The target is a response regulator receiver domain-containing protein from Polyangia.

Target sequence: MAHPGVVFLDDDKDLRDLFVDVVALLAERECLTVGSVDELVHNRKQVLGADLVILDINLGPGLPSGLDAYKWLREQNYRGQVVFLTGHAASHPLVAEARQFAGVRVYEKPLPVPTIARLLEREPD

Starting minibinder sequence: LGPGMSKKELSIASDRILELVIKLLAPYMSDAGLIKFLEDFKEAAEKAAARGNRLAAEVAEATDELLNILKNQGVPPGEALEQLLRRRRARRGD

Predicted structure:
Amino acid sequence: MAHPGVVFLDDDKDLRDLFVDVVALLAERECLTVGSVDELVHNRKQVLGADLVILDINLGPGLPSGLDAYKWLREQNYRGQVVFLTGHAASHPLVAEARQFAGVRVYEKPLPVPTIARLLEREPD
Amino acid sequence: LGPGMSKKELSIASDRILELVIKLLAPYMSDAGLIKFLEDFKEAAEKAAARGNRLAAEVAEATDELLNILKNQGVPPGEALEQLLRRRRARRGD
Repeated sequence: MAHPGVVFLDDDKDLRDLFVDVVALLAERECLTVGSVDELVHNRKQVLGADLVILDINLGPGLPSGLDAYKWLREQNYRGQVVFLTGHAASHPLVAEARQFAGVRVYEKPLPVPTIARLLEREPD
Repeated sequence: LGPGMSKKELSIASDRILELVIKLLAPYMSDAGLIKFLEDFKEAAEKAAARGNRLAAEVAEATDELLNILKNQGVPPGEALEQLLRRRRARRGD
């Protein structure tokens, strides 16, 4: 059985490159990385085919956030797992809003290795 | 070697992975947090190496060496990385 893809949205290119290497190392899975909500939407077919989407909350000042990416995924009826990743304090308004979404976890940067490995494992319902 | 990366290329790729870990992630962790992260990273790489992943075998070896430097010398992560890279370049003949 082929493994579905993984999507990582973060505006830091070096972190995207590291994450691709980490995913390949830990799970031998393909990873699409995108730097913005616009790029995420541009890759709609590959994104909707993935079983995991990791969204950095802060994508730069004046730009759409990881929350906007999440709302777009909901509009697309995305059925895969979505998690948020943040470098913000827990009290930051965007983090507080993200925590109100049911069934979506918010993790702080950097993700611990066991957490990455668990997210990359495919779980039955 | 067959298709894929040569032994030298795998060694260089593993060094680059650790360089990125230290440069990008270490600033956000305490010394103890970084050691814990690297211990977990080494363990994951060892499991992947046991499944035949050749890059993971190199990553596990490099991570173990970095951990030994960090634990035994008490130097900043950047200095530990530089020591690691010097040792590994010398072994490759760079």

All structures were predicted, and every effect described reflects a computed interface score rather than a measurement.

The binder replacement Leu20→Phe scored far below the starting design. Both side chains reached from helix 1 to target Leu18, but with the ring present, binder Val21 lost its own contact with that leucine. The bulkier residue may have disturbed its neighbour's packing.

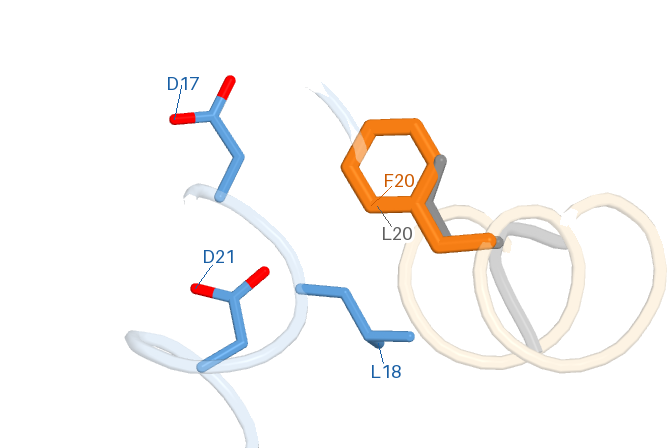
Leu20→Phe, with the old side chain in gray, the new one in orange, and target Asp17, Leu18 and Asp21 in blue. These views use one predicted model apiece and draw its polar contacts as dashes; a bond that most other predictions lack is treated as absent in the text.

Leu24→His/Ala56→Met was also far inferior by the score. Leu24 in helix 1 had rested against target Asp14 and Leu15, while Ala56 in helix 3 grazed target Leu25. The mutant could not be placed reliably, so neither lost hydrophobic packing nor added bulk could be singled out.

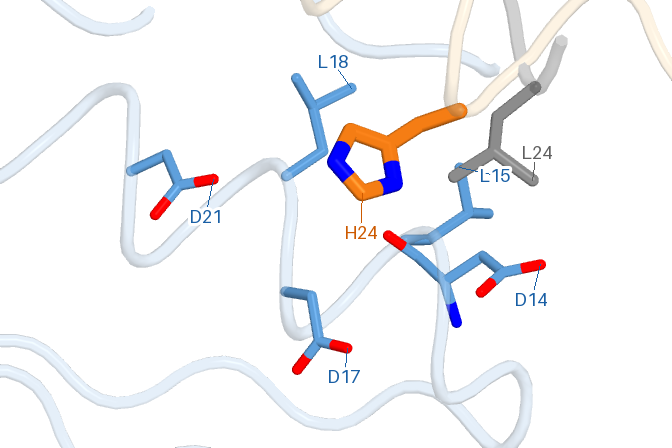
Leu24→His near target Asp14, Leu15 and Leu18.

Ile17→Asn/Met29→Ile was expected to hurt badly. Position 17 in helix 1 went from packing against target Asp21 to merely brushing it, whereas loop position 29 stayed on target Pro110. Binder Leu20 picked up target Asp17, but binder Leu25 left target Leu18. Looser helix 1 packing was a plausible cause, though neither replacement was tested alone.

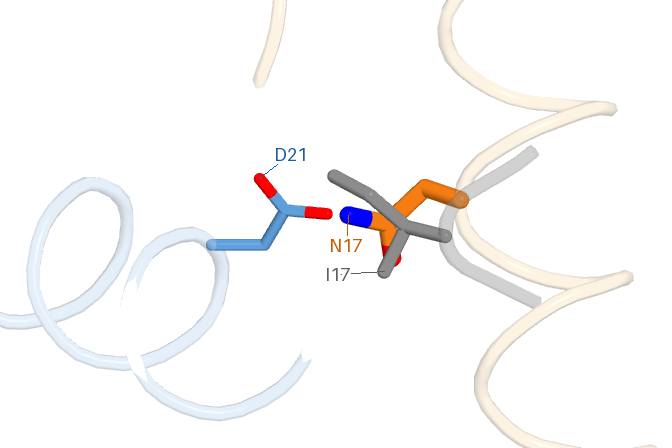
Ile17→Asn beside target Asp21.

The helix 2 mutant Asp40→Leu/Phe41→His fell far below the start. Originally, Asp40 lay against target Val113 and Pro114, and Phe41 spanned target Leu25 and Val113. No dependable pose emerged. Polar histidine may have suited that hydrophobic surface poorly, but its effect could not be separated from the leucine's.

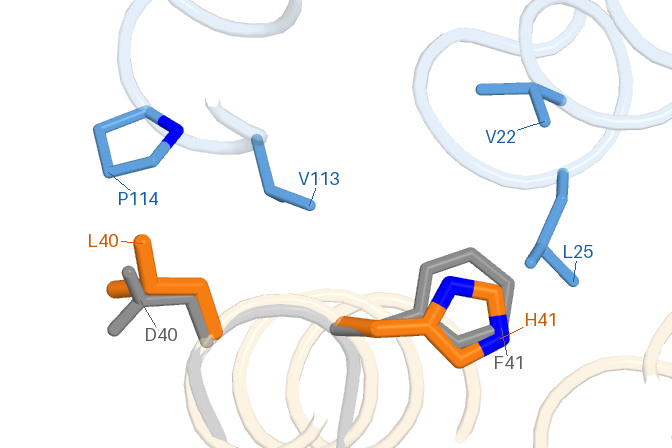
Asp40→Leu/Phe41→His laid onto the earlier design's pose, with target Val22, Leu25, Val113 and Pro114.

With Ile17→Arg/Asp40→Met, the design again scored far below the start. The original residues had met target Asp21 and the target's Val113–Pro114 stretch, respectively. Arginine could in principle pair with Asp21, but the modelled complex was too uncertain to show this or explain the loss.

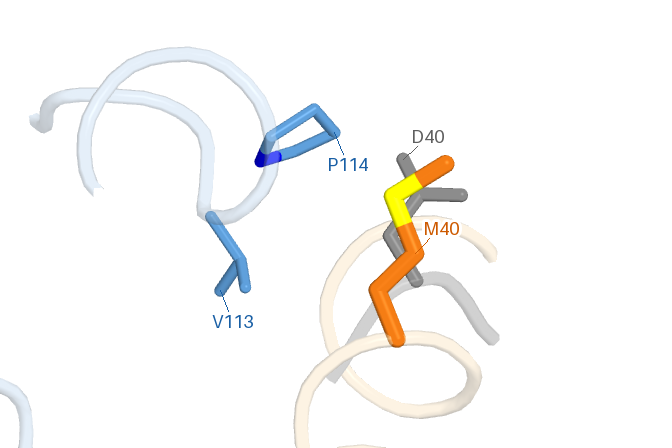
Asp40→Met beside target Val113 and Pro114.

Leu55→Tyr left the score essentially unchanged, and the starting design remained the current lead. This helix 3 leucine had made no consistent target contact. Tyrosine reached target Leu25, and binder Ile17 gained target Leu18, yet the extra packing brought no clear predicted benefit.

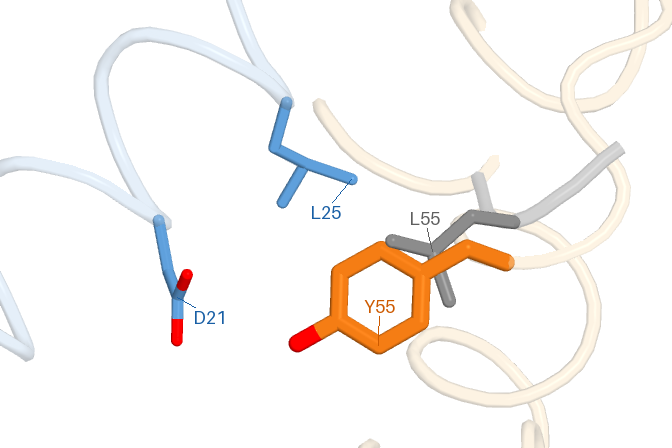
Leu55→Tyr with target Asp21 and Leu25.

By the score, Val21→Arg was far inferior to the current lead. Valine in helix 1 had sat against target Leu18, and the mutant had no trustworthy placement. A long, charged side chain probably fitted poorly where a compact hydrophobic one had been.

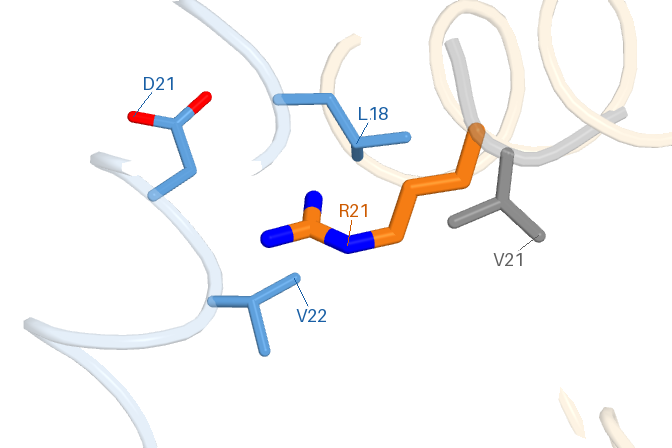
Val21→Arg near target Leu18, Asp21 and Val22.

Phe41→Tyr scored far below the current lead. The ring still touched target Leu25 and Val113, so the contacts did not explain the drop. One possibility was the cost of burying a hydroxyl among nonpolar side chains.

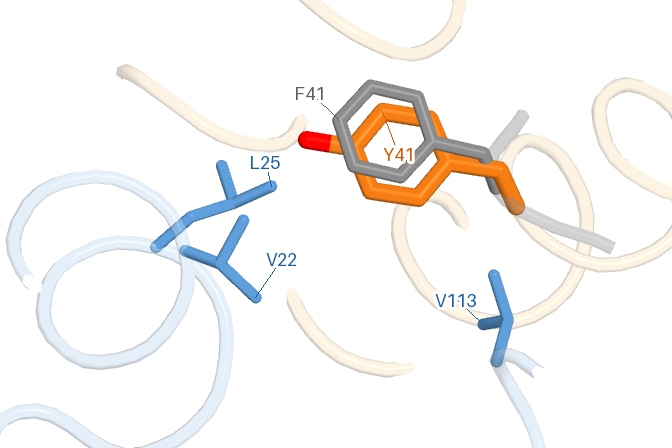
Phe41→Tyr among target Val22, Leu25 and Val113.

Ala45→Ser scored above the current lead and was carried forward. Alanine in helix 2 had lacked any steady target contact, while serine lightly touched target Leu25. Binder Ala56 also settled against that leucine, suggesting that the benefit came from a small adjustment in nearby packing.

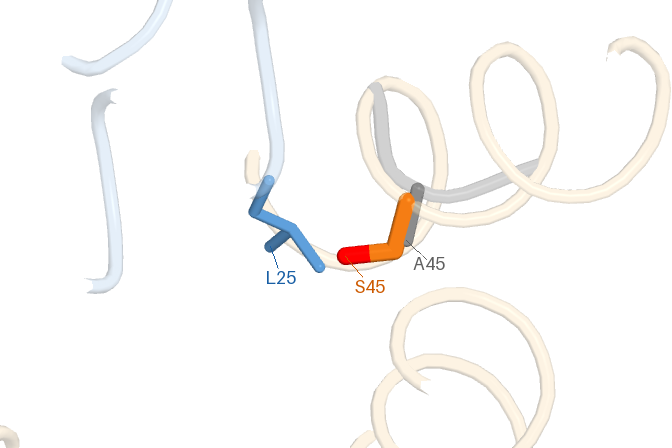
Ala45→Ser beside target Leu25.

On the Ser45 background, Leu20→Gly/Asp40→Val was expected to hurt severely. Glycine kept only a glancing contact with target Leu18, and valine retained target Pro114 but lost Val113. Either loss could have mattered, as could glycine's tendency to destabilize a helix.

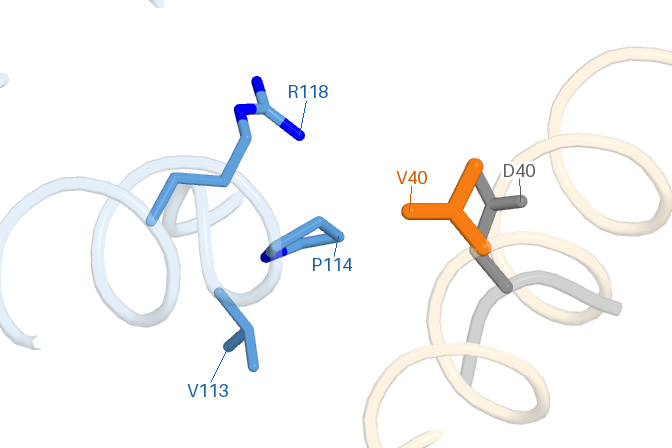
Asp40→Val with target Val113, Pro114 and Arg118.

Tyr28→Leu was superior by the score and joined Ser45 in the current lead. At the end of helix 1, tyrosine had leaned on target Pro110. Leucine kept that contact and added target Lys109, perhaps because it fitted better against the hydrocarbon part of the lysine.

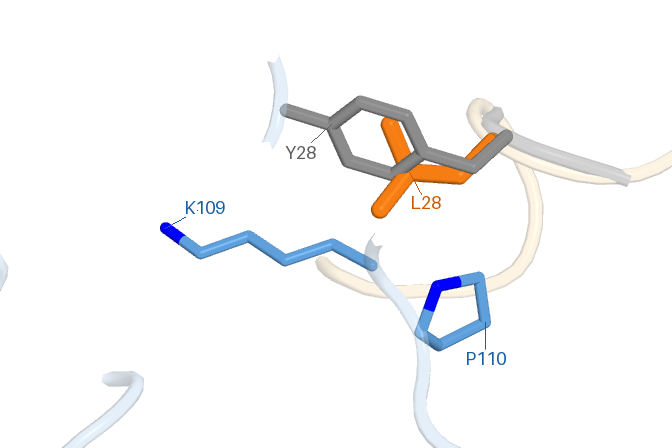
Tyr28→Leu beside target Lys109 and Pro110.

Ile17→Leu/Val59→Asn came in below the current lead. Position 17 shifted from target Asp21 to target Leu25, which position 59 in helix 3 continued to touch. Target Leu18 gained binder Leu24 but lost binder Val21. Either this rearrangement or a polar amide against a leucine could have accounted for the decline.

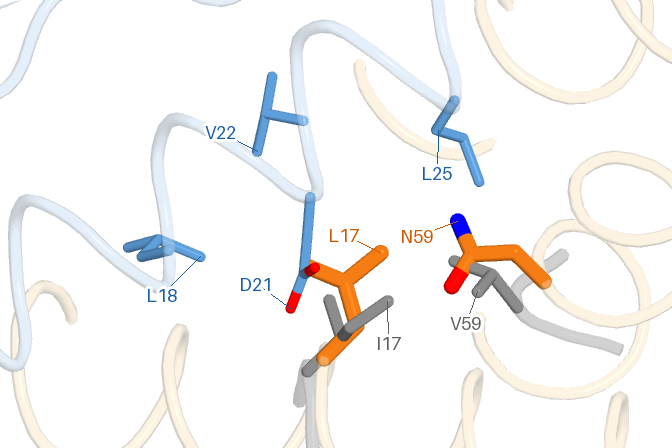
Ile17→Leu/Val59→Asn with target Leu18, Asp21, Val22 and Leu25.

The score put Leu20→Trp/Ala44→Arg far below the current lead. Leu20 had covered target Leu18, and Ala44 in helix 2 had just reached target Leu26 and Val113. Both replacements added considerable bulk, but without a reliable pose, crowding remained a conjecture.

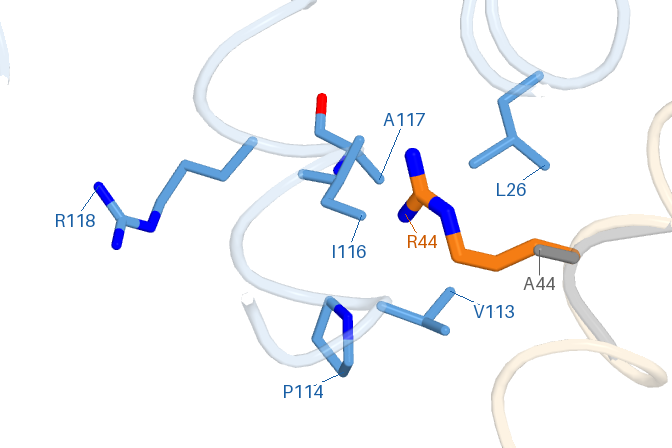
Ala44→Arg laid onto the earlier design's pose, near target Leu26, Val113, Pro114 and Ala117.

Leu20→Lys/Phe37→Trp was expected to help, and both replacements entered the current lead. Lysine preserved the packing against target Leu18 while forming a salt bridge with target Asp21. Tryptophan in helix 2 kept phenylalanine's contact with target Val113 and added a hydrogen bond to the backbone of target Leu111. Elsewhere, binder Leu24 gained target Leu18, and binder Ala44 closed onto target Leu26. Each replacement added a polar interaction without giving up packing, a likely reason for the gain, although their shares were unknown.

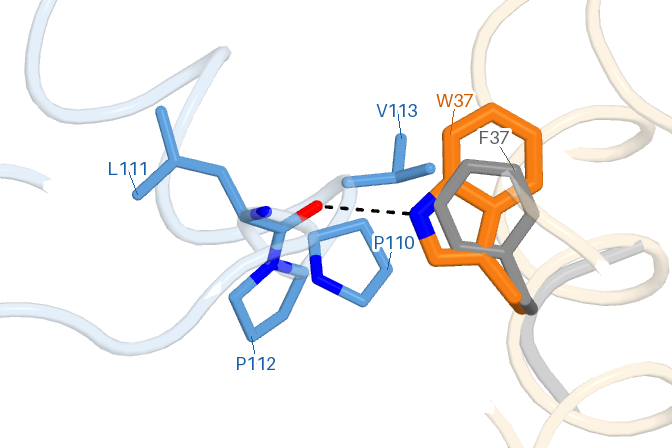
Phe37→Trp alongside target Pro110, Leu111, Pro112 and Val113.

Leu25→Arg in binder helix 1 proved far inferior by the score. The leucine had bridged target Leu18 and Pro110, whereas arginine held only Pro110, and binder Leu28 came away from target Lys109 and Pro110. A new salt bridge between binder Lys23 and target Asp14 apparently could not make up for the lost packing.

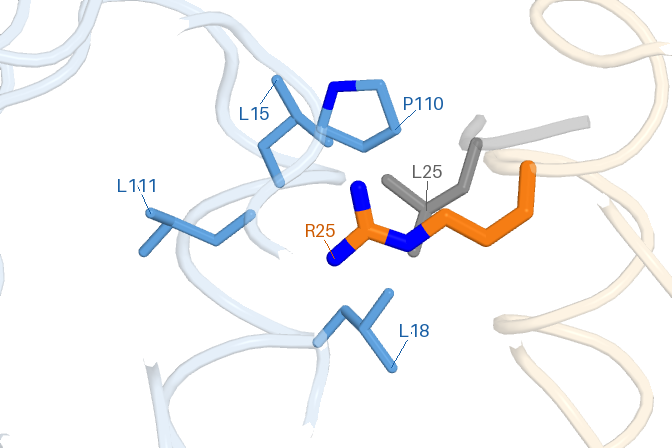
Binder Leu25→Arg among target Leu15, Leu18, Pro110 and Leu111.

Gly74→Lys scored about level with the current lead and was not kept. Neither residue at this loop position engaged the target consistently, in keeping with the neutral result.

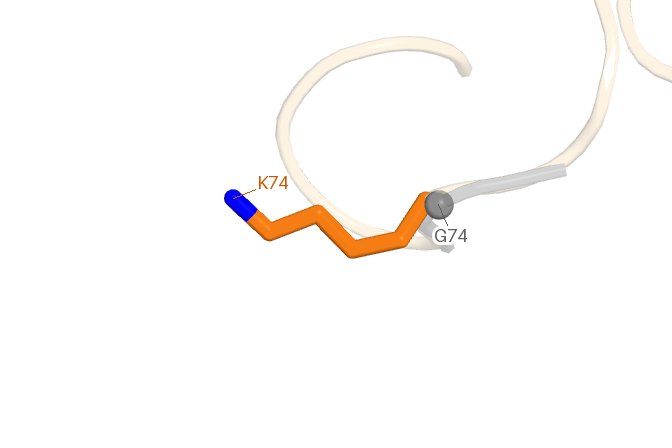
Gly74→Lys, with no target residue close enough to be drawn.

Arg51→Leu was expected neither to help nor to hurt, so arginine stayed. From helix 2 it had hydrogen-bonded to the backbone of target Leu26, while leucine made no lasting contact. That bond therefore seemed dispensable.

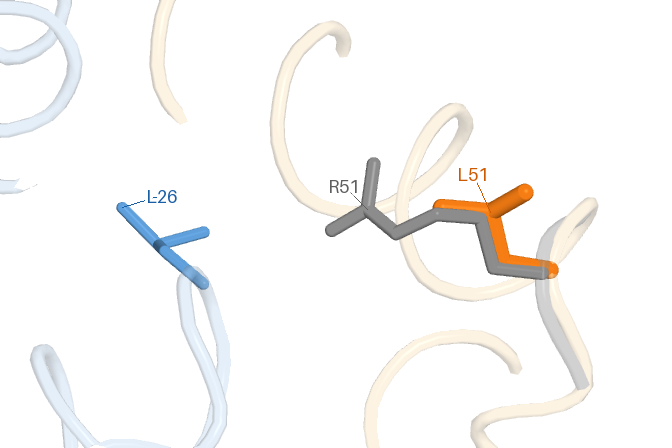
Arg51→Leu near target Leu26.

The Val21→Phe mutant scored far below the current lead. The ring extended beyond target Leu18 to Asp21 and Val22, but binder Ile17, Leu28 and Phe41 lost their contacts with target Asp21, Lys109 and Val113, respectively. Together with the arginine result, this suggested that a large residue here kept the rest of the binder from seating properly.

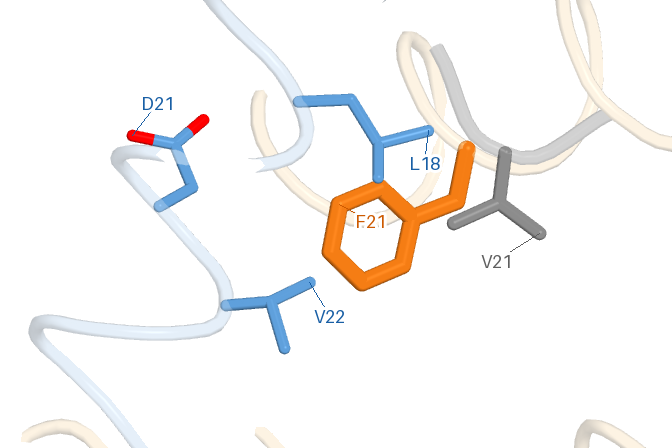
Val21→Phe with target Leu18, Asp21 and Val22.

The best design carried Leu20→Lys/Tyr28→Leu/Phe37→Trp/Ala45→Ser. It scored far above the start, and its interface was predicted with confidence.

Final sequence: LGPGMSKKELSIASDRILEKVIKLLAPLMSDAGLIKWLEDFKEASEKAAARGNRLAAEVAEATDELLNILKNQGVPPGEALEQLLRRRRARRGD

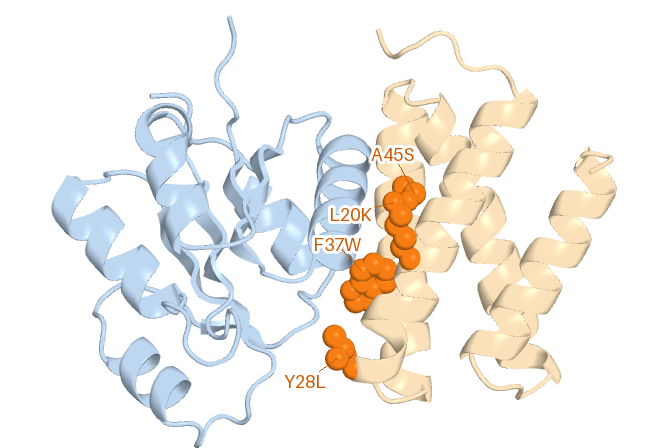
The whole final complex, with the target in pale blue, the binder in pale orange and the side chains that differ from the start as orange spheres.

Against this target, the predictions favored closely fitted hydrophobic packing, supplemented by polar contacts. On binder helix 1, that meant a compact valine at 21 against target Leu18, and leucines at 24, 25 and 28 across target Leu15, Leu18, Lys109 and Pro110. On helix 2, it meant phenylalanine at 41 between target Leu25 and Val113, with a small serine at 45. Lys20 and Trp37 were favored as a pair, keeping their packing while reaching target Asp21 and the Leu111 backbone. Binder Ile17, Leu24, Met29, Asp40, Ala44, Ala56 and Val59 looked worth retaining, although they were changed only in double mutants. Positions 51, 55 and 74 tolerated the replacements tried.

The predictions argued against phenylalanine at 20, large side chains at 21, arginine at binder position 25 and even an added hydroxyl at 41. New contacts alone did not guarantee a higher score, and the favored mutants added theirs while leaving the existing packing on target Leu18, Leu25, Pro110 and Val113 in place.